# Shaping an antibody Fv against an SCP2 domain-containing protein

The starting design is an antibody Fv modelled against strands, loops and a short helical stretch of an SCP2 domain-containing protein from Verrucomicrobiota. Every structure and every effect on binding described here is computed rather than measured.

Target: MNALETLIAEAATRRLGGAGRVTALTLGTEDVDVTVELDGQPAPVSFRAEGLRWSVQGGDFRLTFAAARCSLPWLHALLQAWAEKTGRTVTFPDELRFLPLKLRLRRAD

Starting design: VH: QVQLVQSGAEVKKPGSSVKVSCKASGYTFTDYPINWVRQAPGQGLEWMGRVLPSKGITDYAEKFKKRVTITADKSTSTAYMELSSLRSEDTAVYYCARRDYSPSRKEYWGQGTLVTVSS VL: EIVLTQSPDFQSVTPKEKVTITCSANSAVLDMYWYQQKPDQSPKLWVHGVDELASGVPSRFSGSGSGTDFTLTINSLEAEDAATYYCHHNQGGKWTFGGGTKVEIK

Folding the sequences together gives this model.
Amino acid sequence: MNALETLIAEAATRRLGGAGRVTALTLGTEDVDVTVELDGQPAPVSFRAEGLRWSVQGGDFRLTFAAARCSLPWLHALLQAWAEKTGRTVTFPDELRFLPLKLRLRRAD
Amino acid sequence: QVQLVQSGAEVKKPGSSVKVSCKASGYTFTDYPINWVRQAPGQGLEWMGRVLPSKGITDYAEKFKKRVTITADKSTSTAYMELSSLRSEDTAVYYCARRDYSPSRKEYWGQGTLVTVSS
Amino acid sequence: EIVLTQSPDFQSVTPKEKVTITCSANSAVLDMYWYQQKPDQSPKLWVHGVDELASGVPSRFSGSGSGTDFTLTINSLEAEDAATYYCHHNQGGKWTFGGGTKVEIK
């Protein structure tokens, strides 16, 4: 992992709240592949998001994705339901810490 | 409508360089990565690399990293792939492509550019 | 790095019969794309998300698989299906392709 990928992996691990740890992350210009060790799972769980774009609206940093997948079938199903409910969007208060992502990822129209 | 139009066929000598162009129209050129893929006669597809035109950010396949330079000219909406130190094994059709993640999943490919490397 | 191995390299199949194309990855992957390519044409996206047909692809095609093993199936081969098929994986923006499977009408 490069420095940016390491920072993202550490931040994502903190958001797991002790349920697991991100052990690998590969970031492209519009996709990401993540490996997670989750409590209660005998093997690592993989995630992939594609069609990633960023935008800033009303002081919020927004990430949108076209599709997301998970290697664990029941979690994949929950991921699909969550993606539908949220409109395939994740939102954060915009902060300078997102500048490296803004420079790496494709911007939304 | 989205269109990618590539430069014409070229014949090159070993040791020289080739620069293939890919002119985009019908969309906002700076917003989408352009990928380059080649195919030797009778062979499979090989990804060479990509450029994100808005930032000039590139990613190269390890096989080509030392010989390929991929660039974008925002003023002409044109991407370029330059391959140096050409060998006979570099004879191939070179494609540019824009992947689309919309629900329709339409991908846009250039028509291909044949580069022939011969002495 | 991910390496994709397709099998077979070539098939000659009687019309209306089933065609099965396999793609094996050297380690587990979440996703697989399939492309169709006819002579002197650019590749066309055929399947994405392992099993989702691209727009305009006939329902006789299906994709399946998980882990390291993926399959493209043509349930009843039509003459227009004679082409070379490539599996494709995208790992963090880096693209890889299988070696291709040429399908011909017997």

HC and LC mark the binder's heavy and light chains, each numbered sequentially rather than by an antibody scheme.

CDR-H1 and CDR-H2 cover target T29, E30, R104 and R106, while CDR-H3 gathers around target E50. LC L30 lies across target S46 to R48 and R69 to S71, and the backbone of CDR-L3 hydrogen-bonds to target D31, D33 and R48. Each design is built on and compared with the best so far, called the incumbent.

## CDR-L3 and CDR-H3 at the acidic patch

LC G92->R replaces a glycine whose backbone hydrogen-bonds to target D33. Predicted affinity is far lower, and the Fv has no reliable placement. Arginine would seem to suit the nearby aspartates, but its bulk may keep the backbone from reaching them.

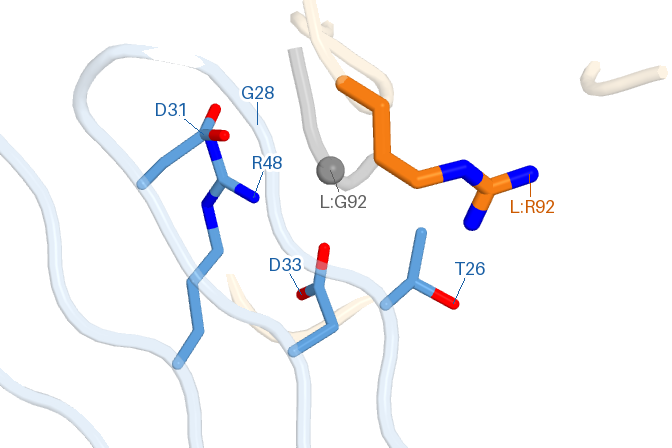
LC G92->R near target D31, D33 and R48, with the old residue in gray, the new one in orange and the target in blue. Throughout, dashed lines are the polar contacts of just the one model drawn; the text follows the consensus of the predictions, so the two can differ.

HC Y101->I removes a ring that rests against target E30, E50, G51 and A66. The design badly underperforms in silico, with no dependable binding geometry. A short, branched side chain probably cannot cover the same surface.

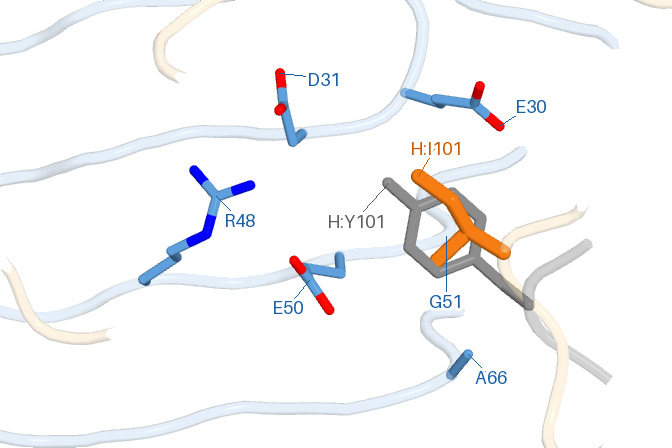
HC Y101->I among target E30, E50, G51 and A66.

HC Y101->W offers that same patch a larger aromatic ring. By the model, this design is far less likely to bind. Its placement is uncertain, but aromatic character alone seems insufficient; tyrosine's size or hydroxyl may matter.

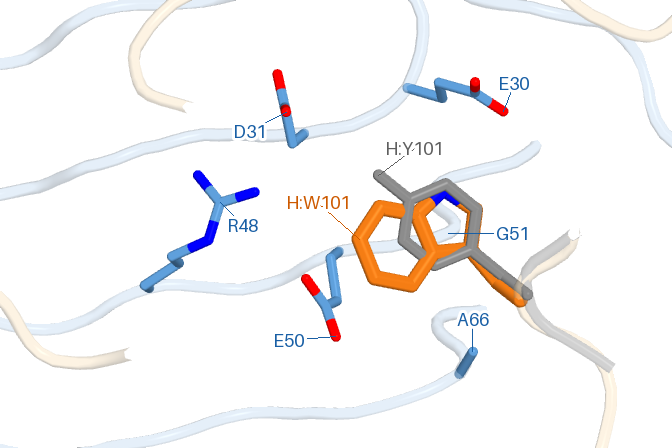
HC Y101->W laid onto the earlier design's pose, beside target E30, E50, G51 and A66.

## CDR-H2 beside the helix

HC I57->R alters a residue that leans against target R104. The mutation is predicted to be severely damaging, and no trustworthy complex emerges. Repulsion is plausible, since the new arginine would join HC R50 near a positive target side chain.

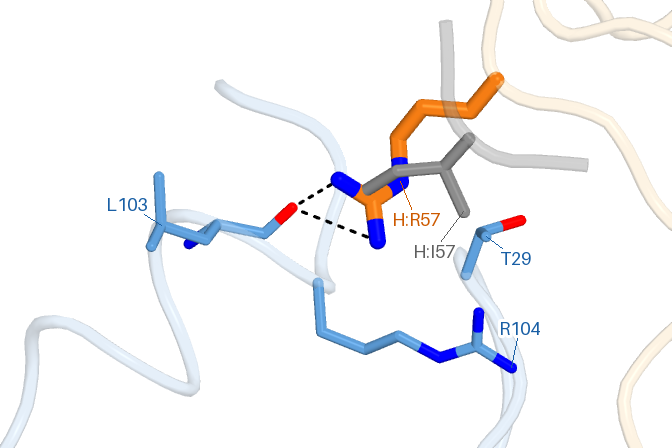
HC I57->R next to target T29, L103 and R104.

HC I57->E + LC Q91->N puts the opposite charge by target R104 and shortens a glutamine that grazes target D33. The modelled interaction gets much weaker, leaving the pose unresolved. HC position 57 may prefer nonpolar contact to either charge, although the two mutations cannot be judged separately.

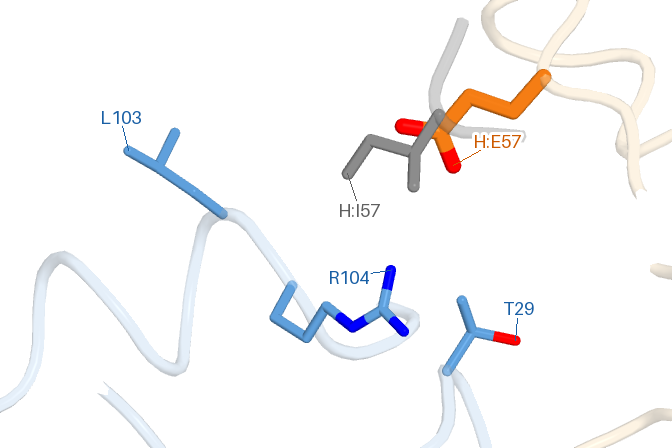
HC I57->E next to target T29, L103 and R104.

## The CDR-L3 turn

LC G93->V adds a branched side chain where the backbone hydrogen-bonds to target D31. Predicted affinity falls steeply, and the model cannot settle on a pose. The turn may need glycine's flexibility, or simply lack room for valine.

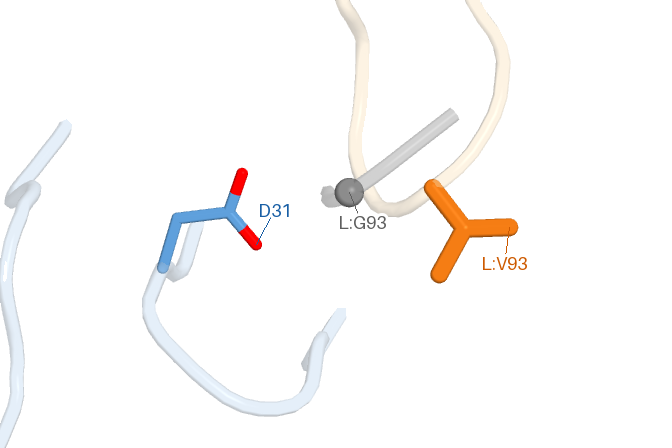
LC G93->V beside target D31.

LC Q91->N + LC G92->K changes both the glutamine that skims target D33 and the glycine bonded to it. The pair is predicted to be highly damaging and yields no credible placement. Lysine may crowd the turn, as suggested for arginine, but the asparagine could also contribute.

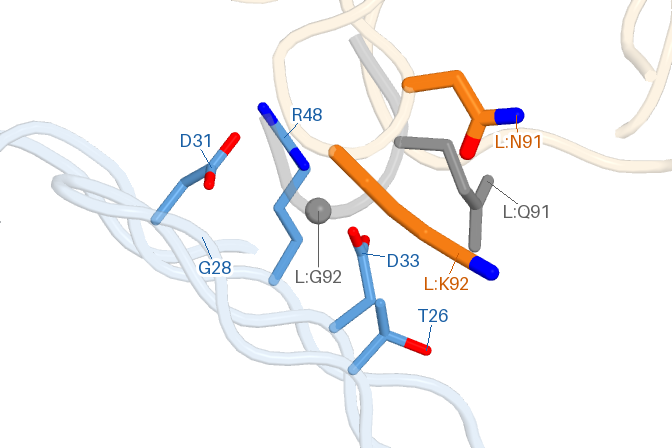
LC Q91->N + LC G92->K near target T26, D31, D33 and R48.

LC G92->A adds only a methyl group at the backbone contact with target D33. It is predicted to be tolerated, performing about the same, so the starting design remains the incumbent. Alanine keeps the hydrogen bond and touches target T26, while HC K55 gains a bond to the backbone of target K102. There appears to be room for a small side chain.

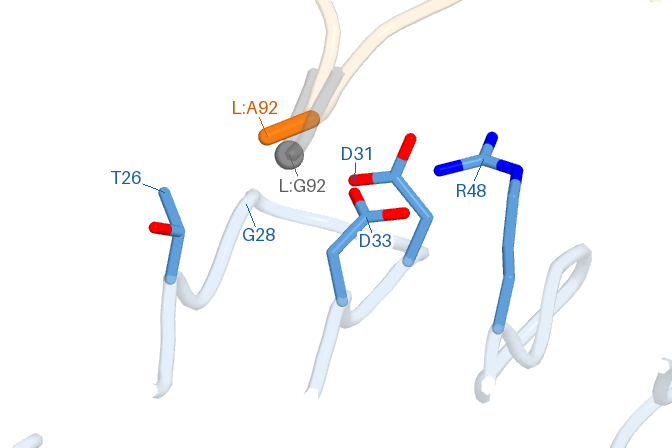
LC G92->A near target T26, D31 and D33.

LC Q91->P replaces the glutamine at the edge of target D33. This design outperforms the start in silico and becomes the incumbent. Proline itself only brushes target D33 and R48, but the heavy chain gains contacts: HC R50 hydrogen-bonds to target T29, HC L52 meets target R106, and HC K55 meets target L103. Proline restricts backbone motion, so a stiffer turn may seat the whole Fv better.

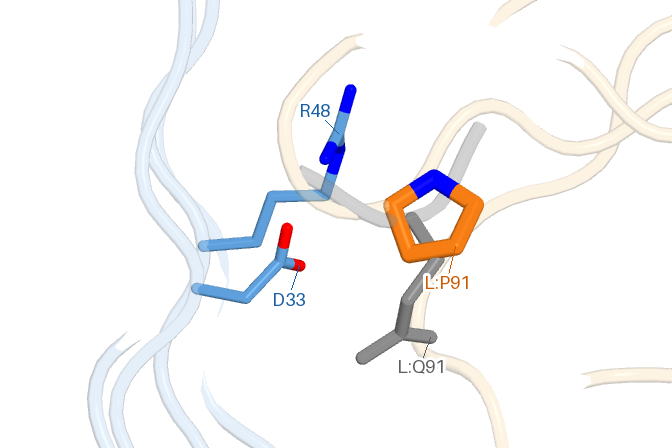
LC Q91->P beside target D33 and R48.

## Around target R104, R69 and E50

HC D59->W removes a salt bridge to target R104. The modelled interaction becomes far weaker, with no well-defined complex. Losing the charge partner, adding a bulky ring, or both could be responsible.

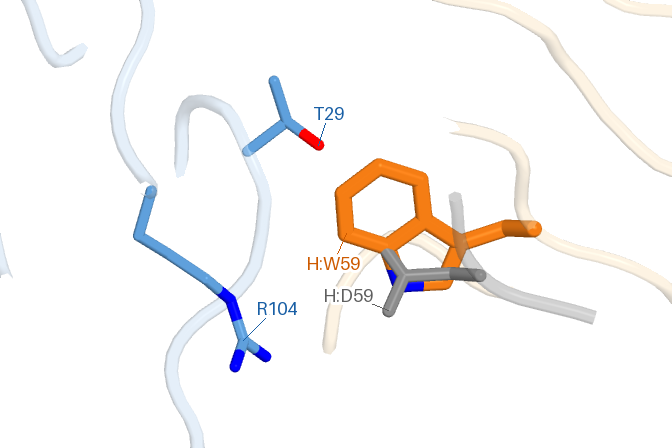
HC D59->W near target T29 and R104.

LC G49->K changes a CDR-L2 glycine in marginal contact with target R69. Binding is much less likely by the model, which finds no convincing pose. A long, positive side chain probably fits poorly beside that arginine.

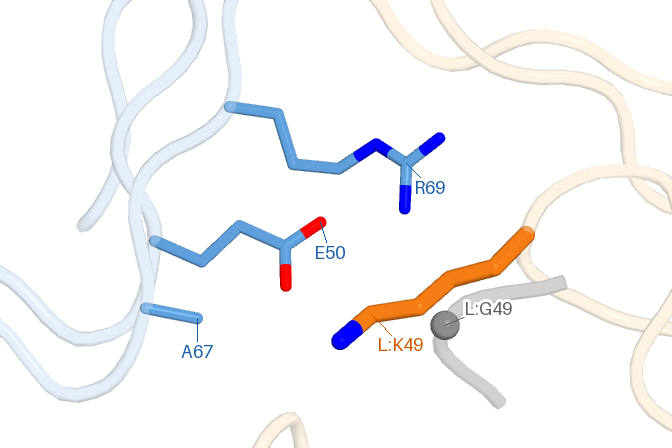
LC G49->K near target E50, A67 and R69.

HC R50->Y + LC G49->D replaces an arginine that bonds to target T29 but lies near the like-charged target R104, along with the glycine by target R69. Predicted affinity is lower, though both changes look electrostatically sensible. Tyrosine touches target T29 without the hydrogen bond, and aspartate hardly engages target R69. Among other shifts, LC G92 switches its bond from target D33 to D31, and HC L52 loses target R106. Either mutation could be the cause.

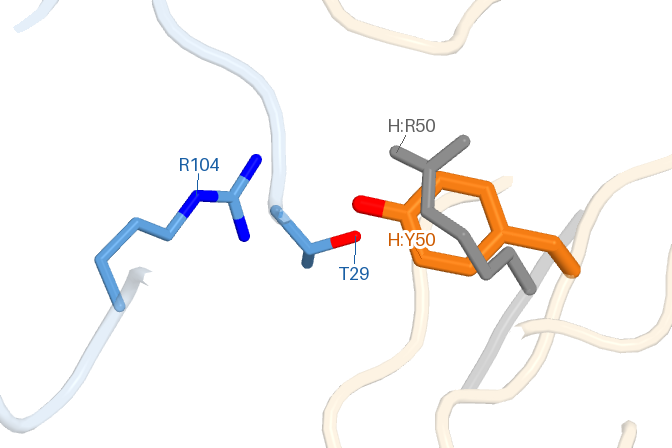
HC R50->Y beside target T29 and R104.

HC I57->V + HC R105->F trims the side chain against target R104 and gives up a salt bridge to target E50. The combination is predicted to be advantageous and joins LC P91 in the incumbent. Valine preserves the contact with target R104, while phenylalanine only skims target E50. Hydrogen bonds from HC Y32 to target R106 and from LC N90 to target D31 disappear. The contacts do not explain the gain, and neither mutation can take sole credit.

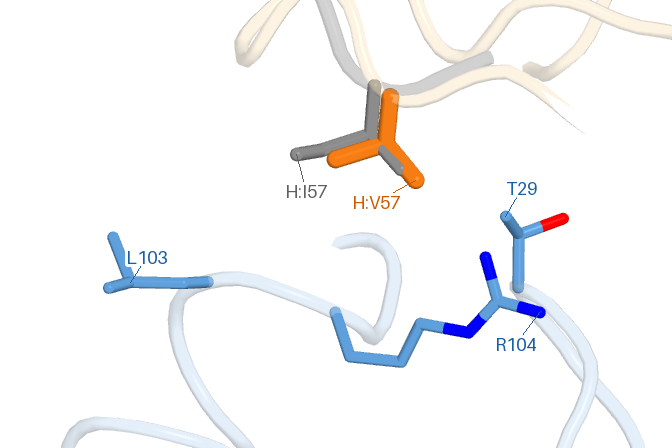
HC I57->V next to target T29, L103 and R104.

HC F105->G strips away that new ring and its faint contact with target E50. The design underperforms by a wide margin in silico. Glycine makes no lasting contact with the target, and the size of the loss suggests that a substantial side chain here supports the shape of CDR-H3.

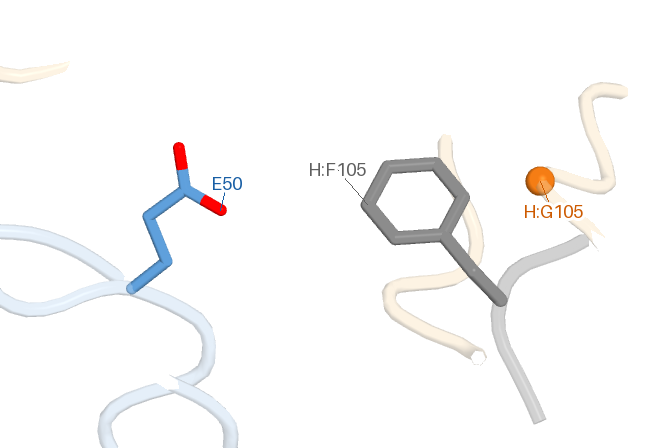
HC F105->G near target E50.

LC G49->F places a ring where glycine just reaches target R69. The modelled interaction gets weaker. The new residue lies against target E50 and A67 and hydrogen-bonds through its backbone to target R69, but LC D31 loses its packing against that arginine. Added bulk may disturb more than it contributes.

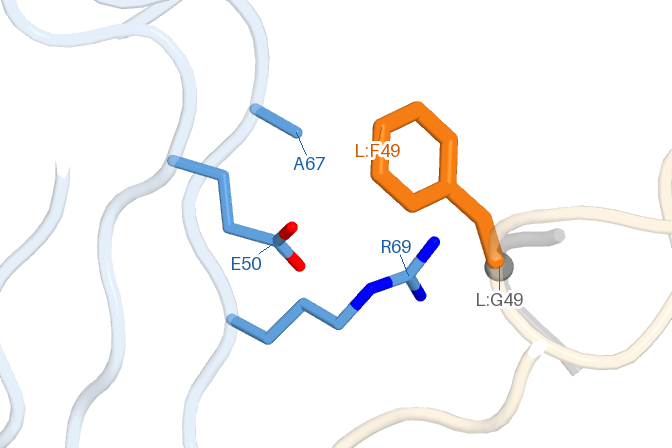
LC G49->F among target E50, A67 and R69.

## The tips of CDR-H2 and CDR-H3

HC K55->S shortens a lysine resting on target L103. Predicted affinity is higher, and the mutation is carried forward. Serine keeps that contact and adds a hydrogen bond to the backbone of target L103, while HC P33 reaches target R106 and HC L52 reaches target L105. A small, neutral residue probably lets the loop settle closer to this basic stretch.

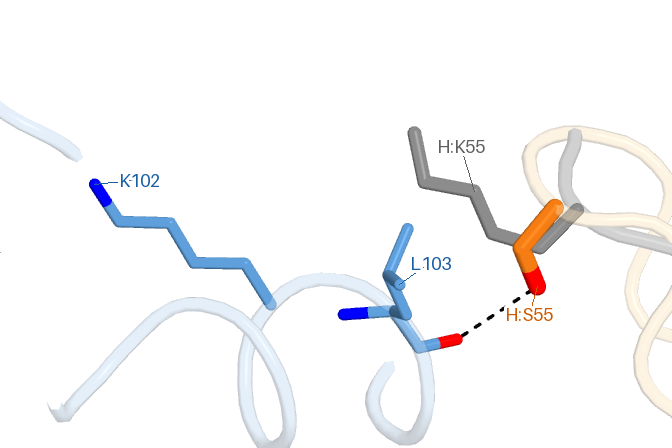
HC K55->S beside target K102 and L103.

HC Y101->L replaces the ring that, in the incumbent, covers target E30, E50 and G51. The design is far less likely to bind, by the model. Leucine contacts target E30, D31 and E50 but misses G51. LC G92 gains a backbone bond to target G28, yet HC Y32 and HC R50 lose their bonds to target D109 and T29, and HC P33 leaves target R106. As with isoleucine and tryptophan, the likely problem is the loss of tyrosine's particular fit.

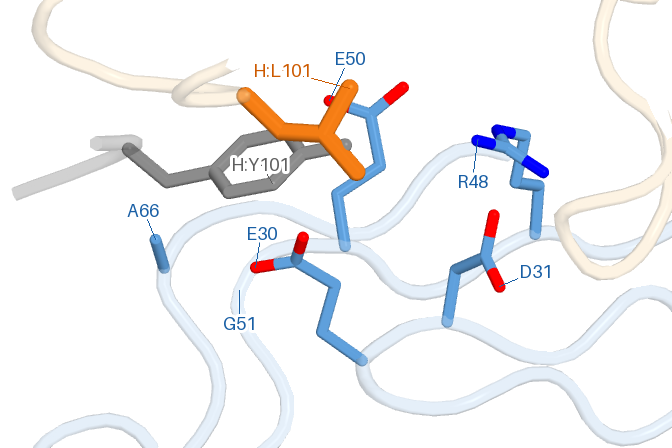
HC Y101->L among target E30, D31, E50 and G51.

## The whole interface

The best design carries HC K55->S + HC I57->V + HC R105->F + LC Q91->P. It far outperforms the start in silico, and its interface is predicted with confidence.

Final design: VH: QVQLVQSGAEVKKPGSSVKVSCKASGYTFTDYPINWVRQAPGQGLEWMGRVLPSSGVTDYAEKFKKRVTITADKSTSTAYMELSSLRSEDTAVYYCARRDYSPSFKEYWGQGTLVTVSS VL: EIVLTQSPDFQSVTPKEKVTITCSANSAVLDMYWYQQKPDQSPKLWVHGVDELASGVPSRFSGSGSGTDFTLTINSLEAEDAATYYCHHNPGGKWTFGGGTKVEIK

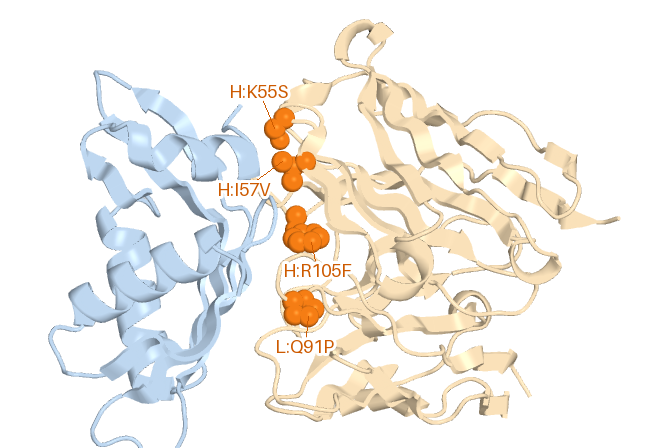
The final complex, with the target in pale blue, the binder in pale orange and the side chains that differ from the start as orange spheres.

On the target's acidic patch, the predictions favor close fit over added positive charge. They favor tyrosine at HC 101 over isoleucine, leucine or tryptophan, and a compact CDR-L3 with proline at LC 91, glycine or alanine at LC 92 and glycine at LC 93. LC L30 and CDR-H1 also carry modelled contacts, though mutations there are untested.

Along target L103 to R106, the predictions favor a small hydrogen-bonding serine at HC 55, a modest nonpolar residue at HC 57 and aspartate at HC 59 for the salt bridge. Arginine at HC 50 appears worth keeping, on the evidence of one paired change. They argue against charge at HC 57, long basic side chains at LC 92, replacing glycine at LC 49, and cutting HC 105 down to glycine, even though those last two positions make little direct contact with the target.